# Varying an antibody Fv against a bacterial sulfur carrier protein

The surface covered by this antibody Fv lies on a bacterial molybdopterin biosynthesis sulfur carrier protein. It combines hydrophobic side chains on β-strands, loops with accessible backbone groups, and several basic residues. None of the binders here has been made or tested, so all structures and binding effects are predictions.

Target sequence: MTIFVKLFAGFRENRFKVAKREVKDDCTIADVLEQLGIKEPELGVALIDGRHVTSDQVLHAGVTISLFPKVGGG

Starting Fv: VH: QVQLQESGPGLVKPSQTLSLTCSFSGFSITDSLYGWGWIRQPSGKGLEWLAYIYYSGDANYNPSLKSRLTISKDTSKNQVSLKITSVTAADTAVYFCARSYAHLFDYWGQGTLVTVSS VL: DIQMTQSTSSLSASVGDRVTITCRASQRINKLLAWYQQKPGKAVKLLIYYADKLFSGVPSRFSGSGSGTDYTLTISSLQQEDFATYFCQQFFTLPPTFGQGTKLEIK

The two are predicted to dock like this:
């Protein structure tokens, strides 16, 4: 299935800003993090189409996910 | 320290375009972790989110106002701007700019009053 | 859109009082709720985020609690500088939406 991934701040380093990706059915945010080499403790916020979700959230075809690193000190 | 300052026209006539600018100090809009946004408050009423924009150019708009709003950035001036077309008396409000992290607004400006009147 | 309701529009209180302000969401928002303080002509201040986390520089007399749809802001011992208007905001999803505000006035 097709999804769109947006990365923010340091997550972009040696990766991308926005990418269209083909992923397995029932792919989760955690699966995407693993594929990108991002460790779960580094994740500050995950959004699906502007909605806050947890890393175990299962994805649907056509969604846009946004991944933010943790804010230092807050 | 992060500081934001709104600048606006004070008075605008109906049917004209309202233009607002937010200037930032103590921080750069090139920080791709944050968005930069606008919230308004009509007199004696609640706060209404209008829009925000990220350094990347990604913008999000309040769907109830989307057809009339344009948010933009000027990286060289460390500024963000909002335009509202076809204004009416209902657009009379204090306009705030604010810094956003995933829809949370941590630092705000003092606000600027815009009155729409003939 | 998620509607945020602050059922009390104003409260009268004295310095030293314990004050509680309530906020209700039209659906569950998973503690993705913030509280703000507003004084006329001044920048709005973030007090509480994630329902119960104190923002940097905010006095410890401010606290937040709640889950699901029902949230509260508590000021444990009211100070002179705390007379202001207080807004809740959900930041769970777009569009972010605000309560109508609760004005805290000196008695």

Binder residues are marked HC (heavy chain) or LC (light chain), and unmarked residues belong to the target. Numbering runs sequentially along each chain.

In the starting model, HC L33, HC Y54 and HC Y101 cover the hydrophobic patch, while CDR-H3 and the light chain meet the loop from G50 to H52. Each design is made from and compared with the reference, the best design so far, which is initially the starting Fv.

## 1. HC Y101F

The predicted effect of HC Y101F is strongly negative. This CDR-H3 tyrosine lies against V45, F68 and V71 and hydrogen-bonds to the backbone of P69. Phenylalanine keeps the ring but lacks the hydroxyl, and the variant cannot be placed reliably on the target. The hydrogen bond probably anchors the ring within the patch.

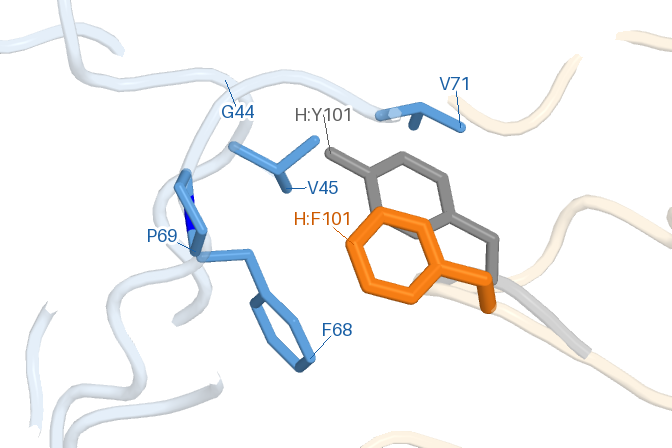
HC Y101F, with the old side chain in gray, the new one in orange, and target residues including V45, F68, P69 and V71 in blue. Dashes in these pictures mark polar contacts in a single prediction; a bond that most other predictions lack is treated as absent in the text.

## 2. HC H103G

HC H103G gives a much poorer predicted binder. The histidine, also in CDR-H3, rests on G50 and hydrogen-bonds to its backbone. With glycine, no dependable binding mode emerges. Removing the side chain may both release this contact and make the antibody loop too flexible.

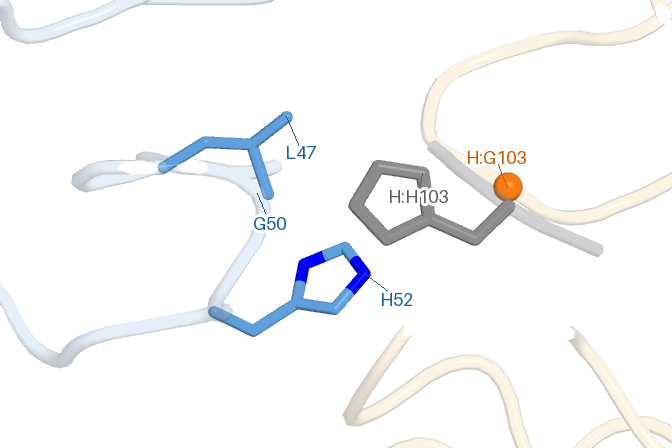
HC H103G beside target L47, G50 and H52.

## 3. LC T93D/L94T

LC T93D/L94T is expected to hurt binding. In CDR-L3 of the reference, LC T93 leans on R51 and LC L94 grazes G50. An aspartate could in principle pair with the arginine, but the modelled complex is too uncertain to show this, and neither substitution can be blamed individually.

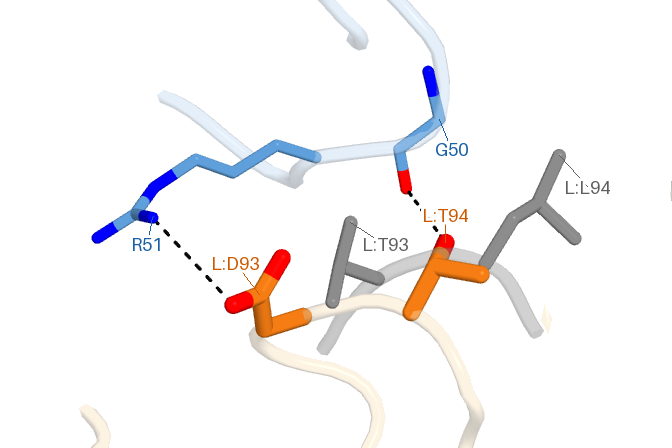
LC T93D/L94T near target G50 and R51.

## 4. HC G35A and LC Y50N

Predicted binding is improved by HC G35A with LC Y50N, and this design becomes the reference. HC position 35 makes no lasting target contact as either residue. LC Y50 only brushes V45, and the asparagine has no consistent partner. The contacts therefore leave the gain unexplained. Alanine might stiffen CDR-H1, but either substitution could be responsible.

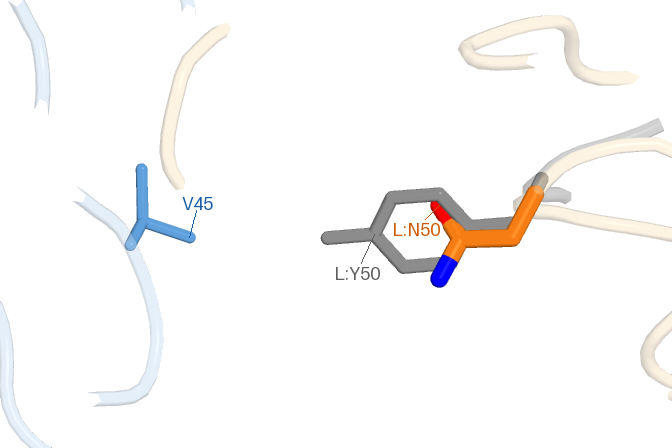
LC Y50N shown with target V45.

## 5. LC F92Y

LC F92Y leaves predicted binding essentially unchanged, so the reference keeps phenylalanine. Both rings sit against R51 and H52, and both residues form a main-chain hydrogen bond with the H52 backbone. The site seems to accommodate the hydroxyl without benefiting from it. Elsewhere, a hydrogen bond between HC S32 and R12 is lost.

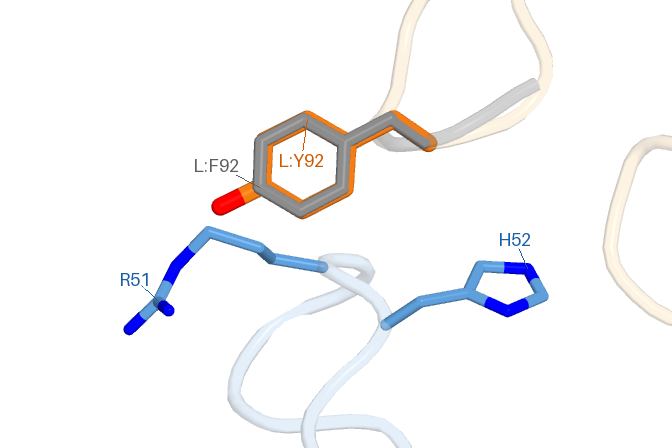
LC F92Y alongside target R51 and H52.

## 6. HC Y101V/H103Y

With HC Y101V/H103Y, predicted binding is greatly reduced. The original side chains hydrogen-bond to the backbone at P69 and G50, respectively, and the variant has no well-defined orientation. Valine offers neither the hydroxyl nor the broad ring of HC Y101. Design 1 suggests that this could suffice to explain the loss, although HC H103Y may contribute.

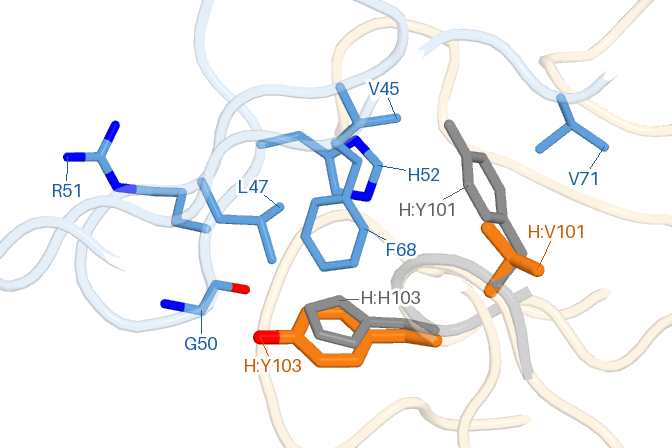
HC Y101V/H103Y laid onto the reference pose, with target residues including V45, G50, H52, F68 and V71.

## 7. HC Y34F and LC F92N/T93R

Combining HC Y34F with LC F92N/T93R has a strongly negative predicted effect. In the reference, HC Y34 skims V71, LC F92 covers R51 and H52, and LC T93 touches R51. The new contacts cannot be assigned with confidence. Losing an aromatic ring and bringing positive charge near R51 are plausible causes, but their effects are not separated.

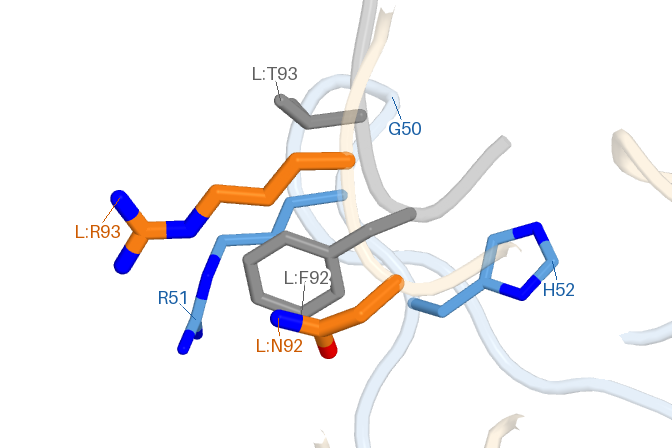
LC F92N/T93R beside target G50, R51 and H52.

## 8. LC L32I

LC L32I yields a better predicted binder and is carried forward into the reference. Leucine and isoleucine both contact H52 from CDR-L1, so no new partner explains the gain. The two have the same size but branch at different carbons, and isoleucine may fit the histidine ring or the surrounding antibody more closely.

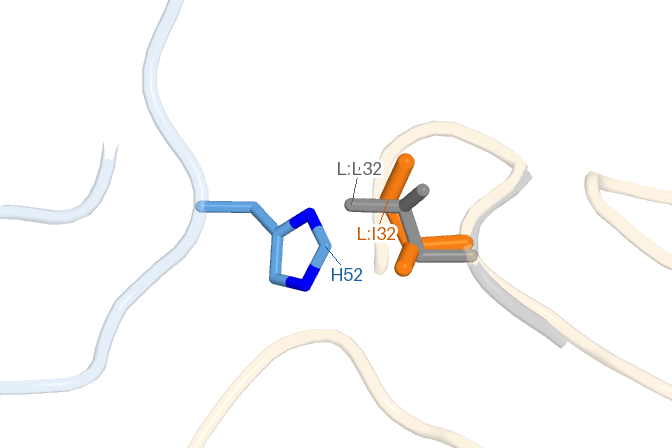
LC L32I next to target H52.

## 9. HC H103P

HC H103P is expected to hurt binding severely. Proline cannot reproduce the histidine's hydrogen bond to the G50 backbone, and the model settles on no credible complex. Its ring may also distort CDR-H3. Since flexible glycine and rigid proline both fare badly, the missing histidine side chain is the simplest shared explanation.

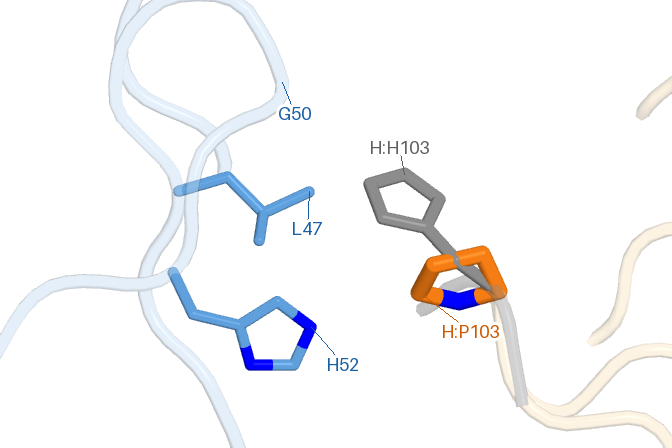
HC H103P laid onto the reference pose, with target L47, G50 and H52.

## 10. HC Y54Q and LC I32R

The design with HC Y54Q and LC I32R is a far poorer predicted binder. HC Y54 in CDR-H2 normally clusters with the rings of F8 and F68, while LC I32 meets H52. Both become flexible, polar residues, and the variant's placement is uncertain. Weaker hydrophobic packing at either site could account for the result.

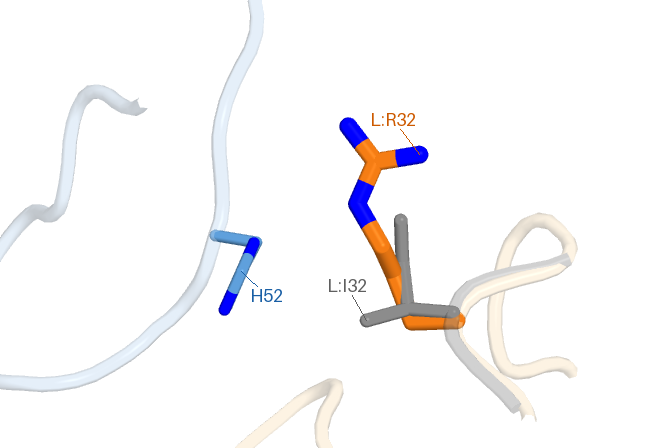
LC I32R laid onto the reference pose, with target H52.

## 11. HC D58G

Predicted binding is reduced by HC D58G. The aspartate forms a salt bridge with K6 on a target strand, whereas glycine maintains no contact. The charge pair appears useful, although removing it costs less than the single substitutions at HC Y101 or HC H103.

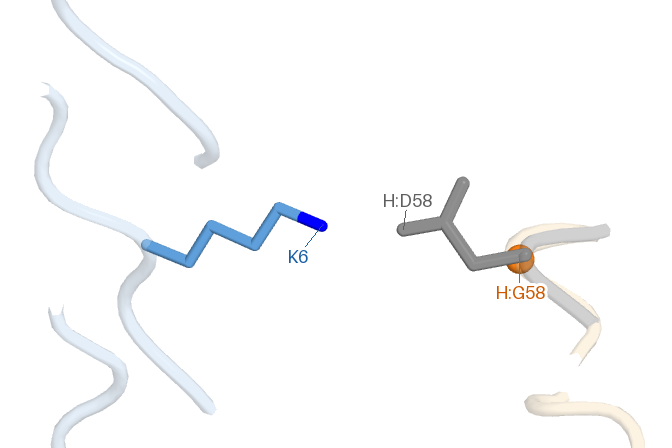
HC D58G shown with target K6.

## 12. HC S32E and LC I32G/F91Y

Together, HC S32E and LC I32G/F91Y sharply reduce predicted binding. The glutamate exchanges serine's hydrogen bond to the A9 backbone for salt bridges with R12 and K17. LC G32 replaces packing against H52 with a hydrogen bond from its own backbone, while LC Y91 keeps the packing of LC F91 against H52 but loses its hydrogen bond.

The Fv also shifts. HC A102 reaches F68, HC H103 reaches L47, and the LC N30 backbone bonds to H52, but HC L33 leaves P69 and HC Y54 leaves F8 and F68. The lost packing may outweigh the new contacts, though no single substitution can be held responsible.

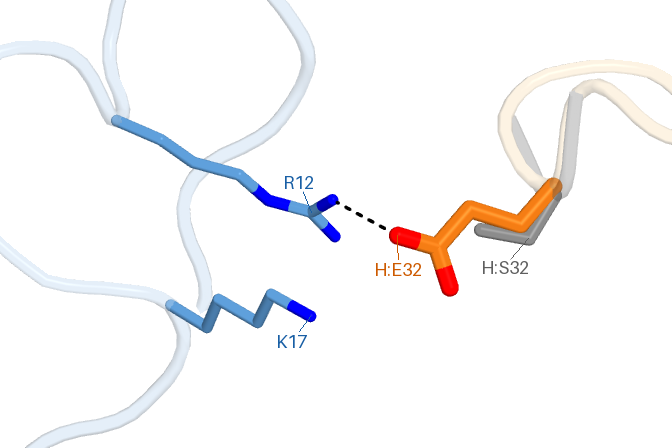
HC S32E with target R12 and K17, the reference binder laid onto the variant's pose.

## 13. HC H103Y and LC T93D

For HC H103Y with LC T93D, the predicted effect is strongly negative. The tyrosine keeps the hydrogen bond to the G50 backbone and adds packing against G50 and H52. The aspartate stays against R51 and gains a salt bridge to it, and HC A102 picks up F68. These apparently favorable contacts do not explain the outcome. Strain or the cost of stripping water from a charge might, and each substitution has already appeared in a poorer design.

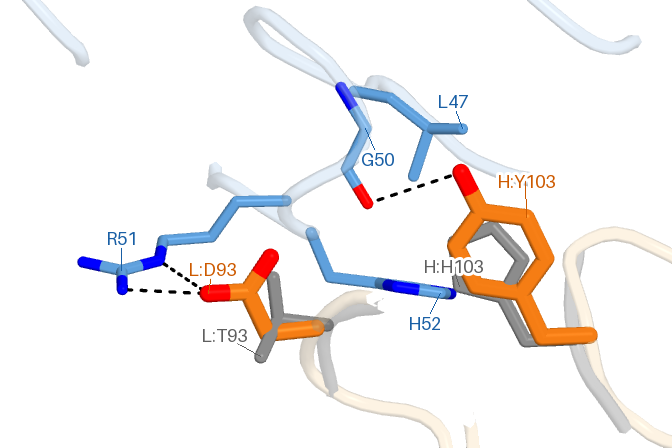
HC H103Y and LC T93D with target L47, G50, R51 and H52.

## 14. HC Y54L and LC I32N/T93Q

HC Y54L with LC I32N/T93Q is expected to hurt binding greatly. The replaced residues contact F8 and F68, H52, and R51, respectively, and the variant has no trustworthy bound structure. Leucine may match the aromatic pair less well than a flat ring, and asparagine may be too polar beside H52, but neither idea is tested alone.

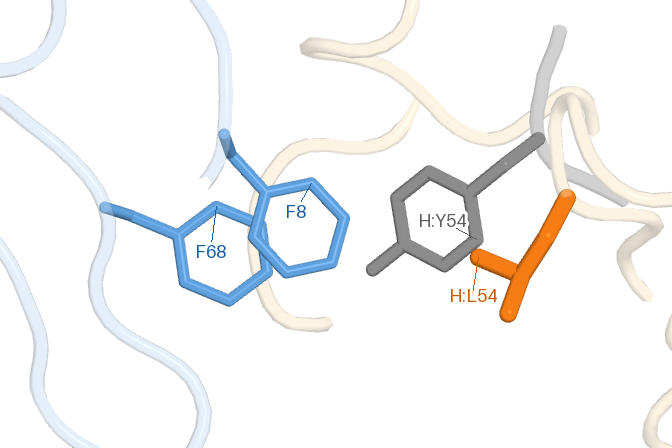
HC Y54L beside target F8 and F68.

## 15. HC S32R and LC F92E

Pairing HC S32R with LC F92E produces a much poorer predicted binder. The arginine gives up serine's hydrogen bond to A9 and lies against R12, close to the positive charges of both R12 and K17. LC E92 preserves the backbone hydrogen bond with H52 but loses the ring's packing against R51 and H52. Both repulsion and lost packing may contribute.

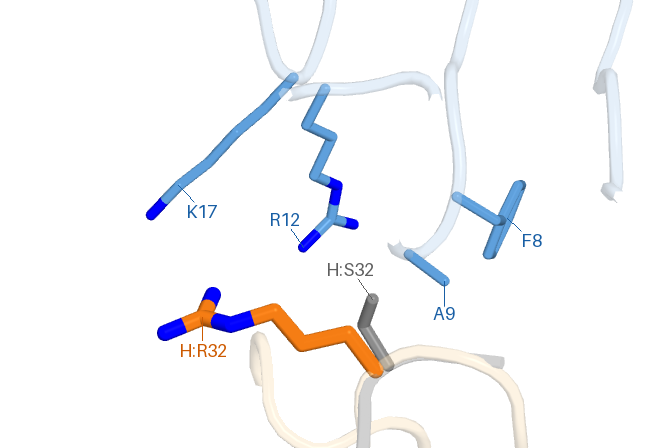
HC S32R near target F8, A9, R12 and K17.

## 16. HC Y34T

Predicted binding is greatly reduced by HC Y34T. Tyrosine makes only glancing contact with V71, and threonine makes none that persists. So small a contact hardly explains so large an effect. The aromatic ring may instead support CDR-H1 or neighboring interface residues.

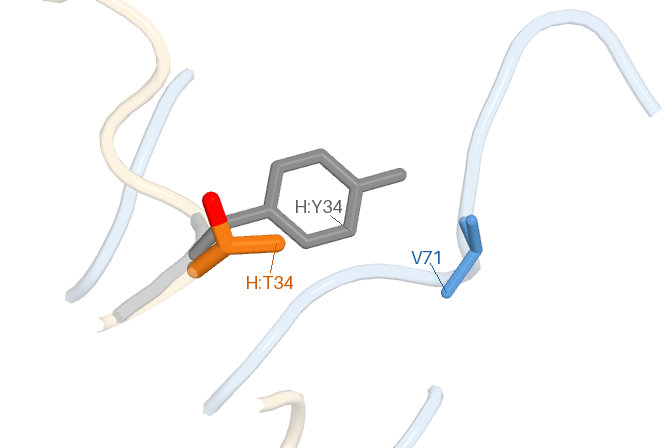
HC Y34T shown with target V71.

## 17. HC S32E/Y34W/W36Y

HC S32E/Y34W/W36Y has a positive predicted effect and becomes the reference. Glutamate trades the hydrogen bond to A9 for packing and a salt bridge with R12, on a target helix. The larger HC W34 rests against V71, which tyrosine only skims. HC position 36 has no stable target contact before or after, and HC L33 loses a contact with F68.

Charge pairing and fuller coverage of V71 are plausible benefits, but the three substitutions must be judged together. HC S32E also occurs in the much poorer design 12, so it does not guarantee a gain.

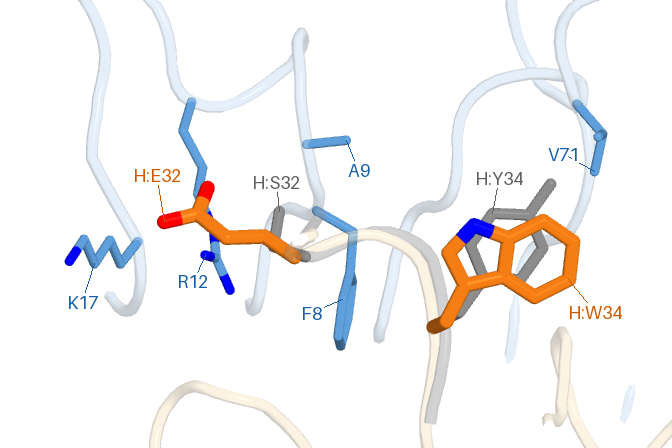
HC S32E/Y34W with target F8, A9, R12, K17 and V71.

## What the predictions favor

Design 17 is the best of the series, a far better predicted binder than the starting Fv, with a confidently modelled interface. It carries HC S32E/Y34W/G35A/W36Y and LC L32I/Y50N.

Final Fv: VH: QVQLQESGPGLVKPSQTLSLTCSFSGFSITDELWAYGWIRQPSGKGLEWLAYIYYSGDANYNPSLKSRLTISKDTSKNQVSLKITSVTAADTAVYFCARSYAHLFDYWGQGTLVTVSS VL: DIQMTQSTSSLSASVGDRVTITCRASQRINKILAWYQQKPGKAVKLLIYNADKLFSGVPSRFSGSGSGTDYTLTISSLQQEDFATYFCQQFFTLPPTFGQGTKLEIK

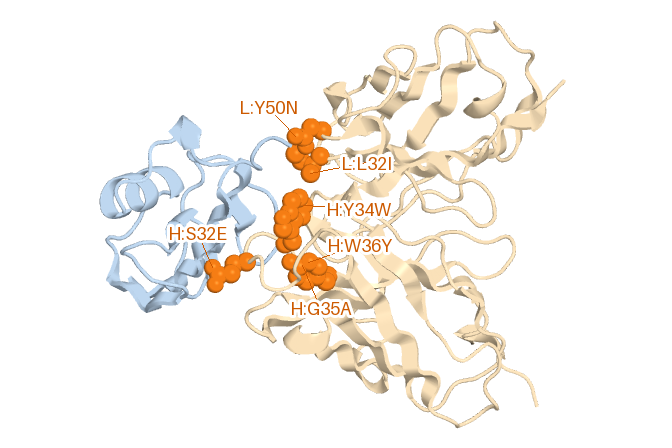
The whole final complex, with the target in pale blue, the binder in pale orange, and side chains that differ from the start as orange spheres.

Over the hydrophobic patch, the predictions favor aromatic side chains: tyrosine at HC 101, whose hydroxyl reaches the P69 backbone, and a large ring at HC 34 near V71. Tyrosine at HC 54 also appears preferred, though only from combined substitutions. HC L33, never varied, completes this cover.

Along the loop from G50 to H52, they favor histidine at HC 103, isoleucine at LC 32, and phenylalanine or tyrosine at LC 92. Threonine is the best-supported choice at LC 93, and the backbones of HC A102 and LC F91 add hydrogen bonds to H52. Acidic residues suit two basic sites, with aspartate at HC 58 facing K6 and, less certainly, glutamate at HC 32 facing R12.

The predictions argue against removing side chains that hydrogen-bond to the P69 or G50 backbone, or replacing interface rings with nonaromatic residues. More tentatively, they disfavor arginine near R12, K17 or R51, and extra salt bridges gained at the expense of hydrophobic packing.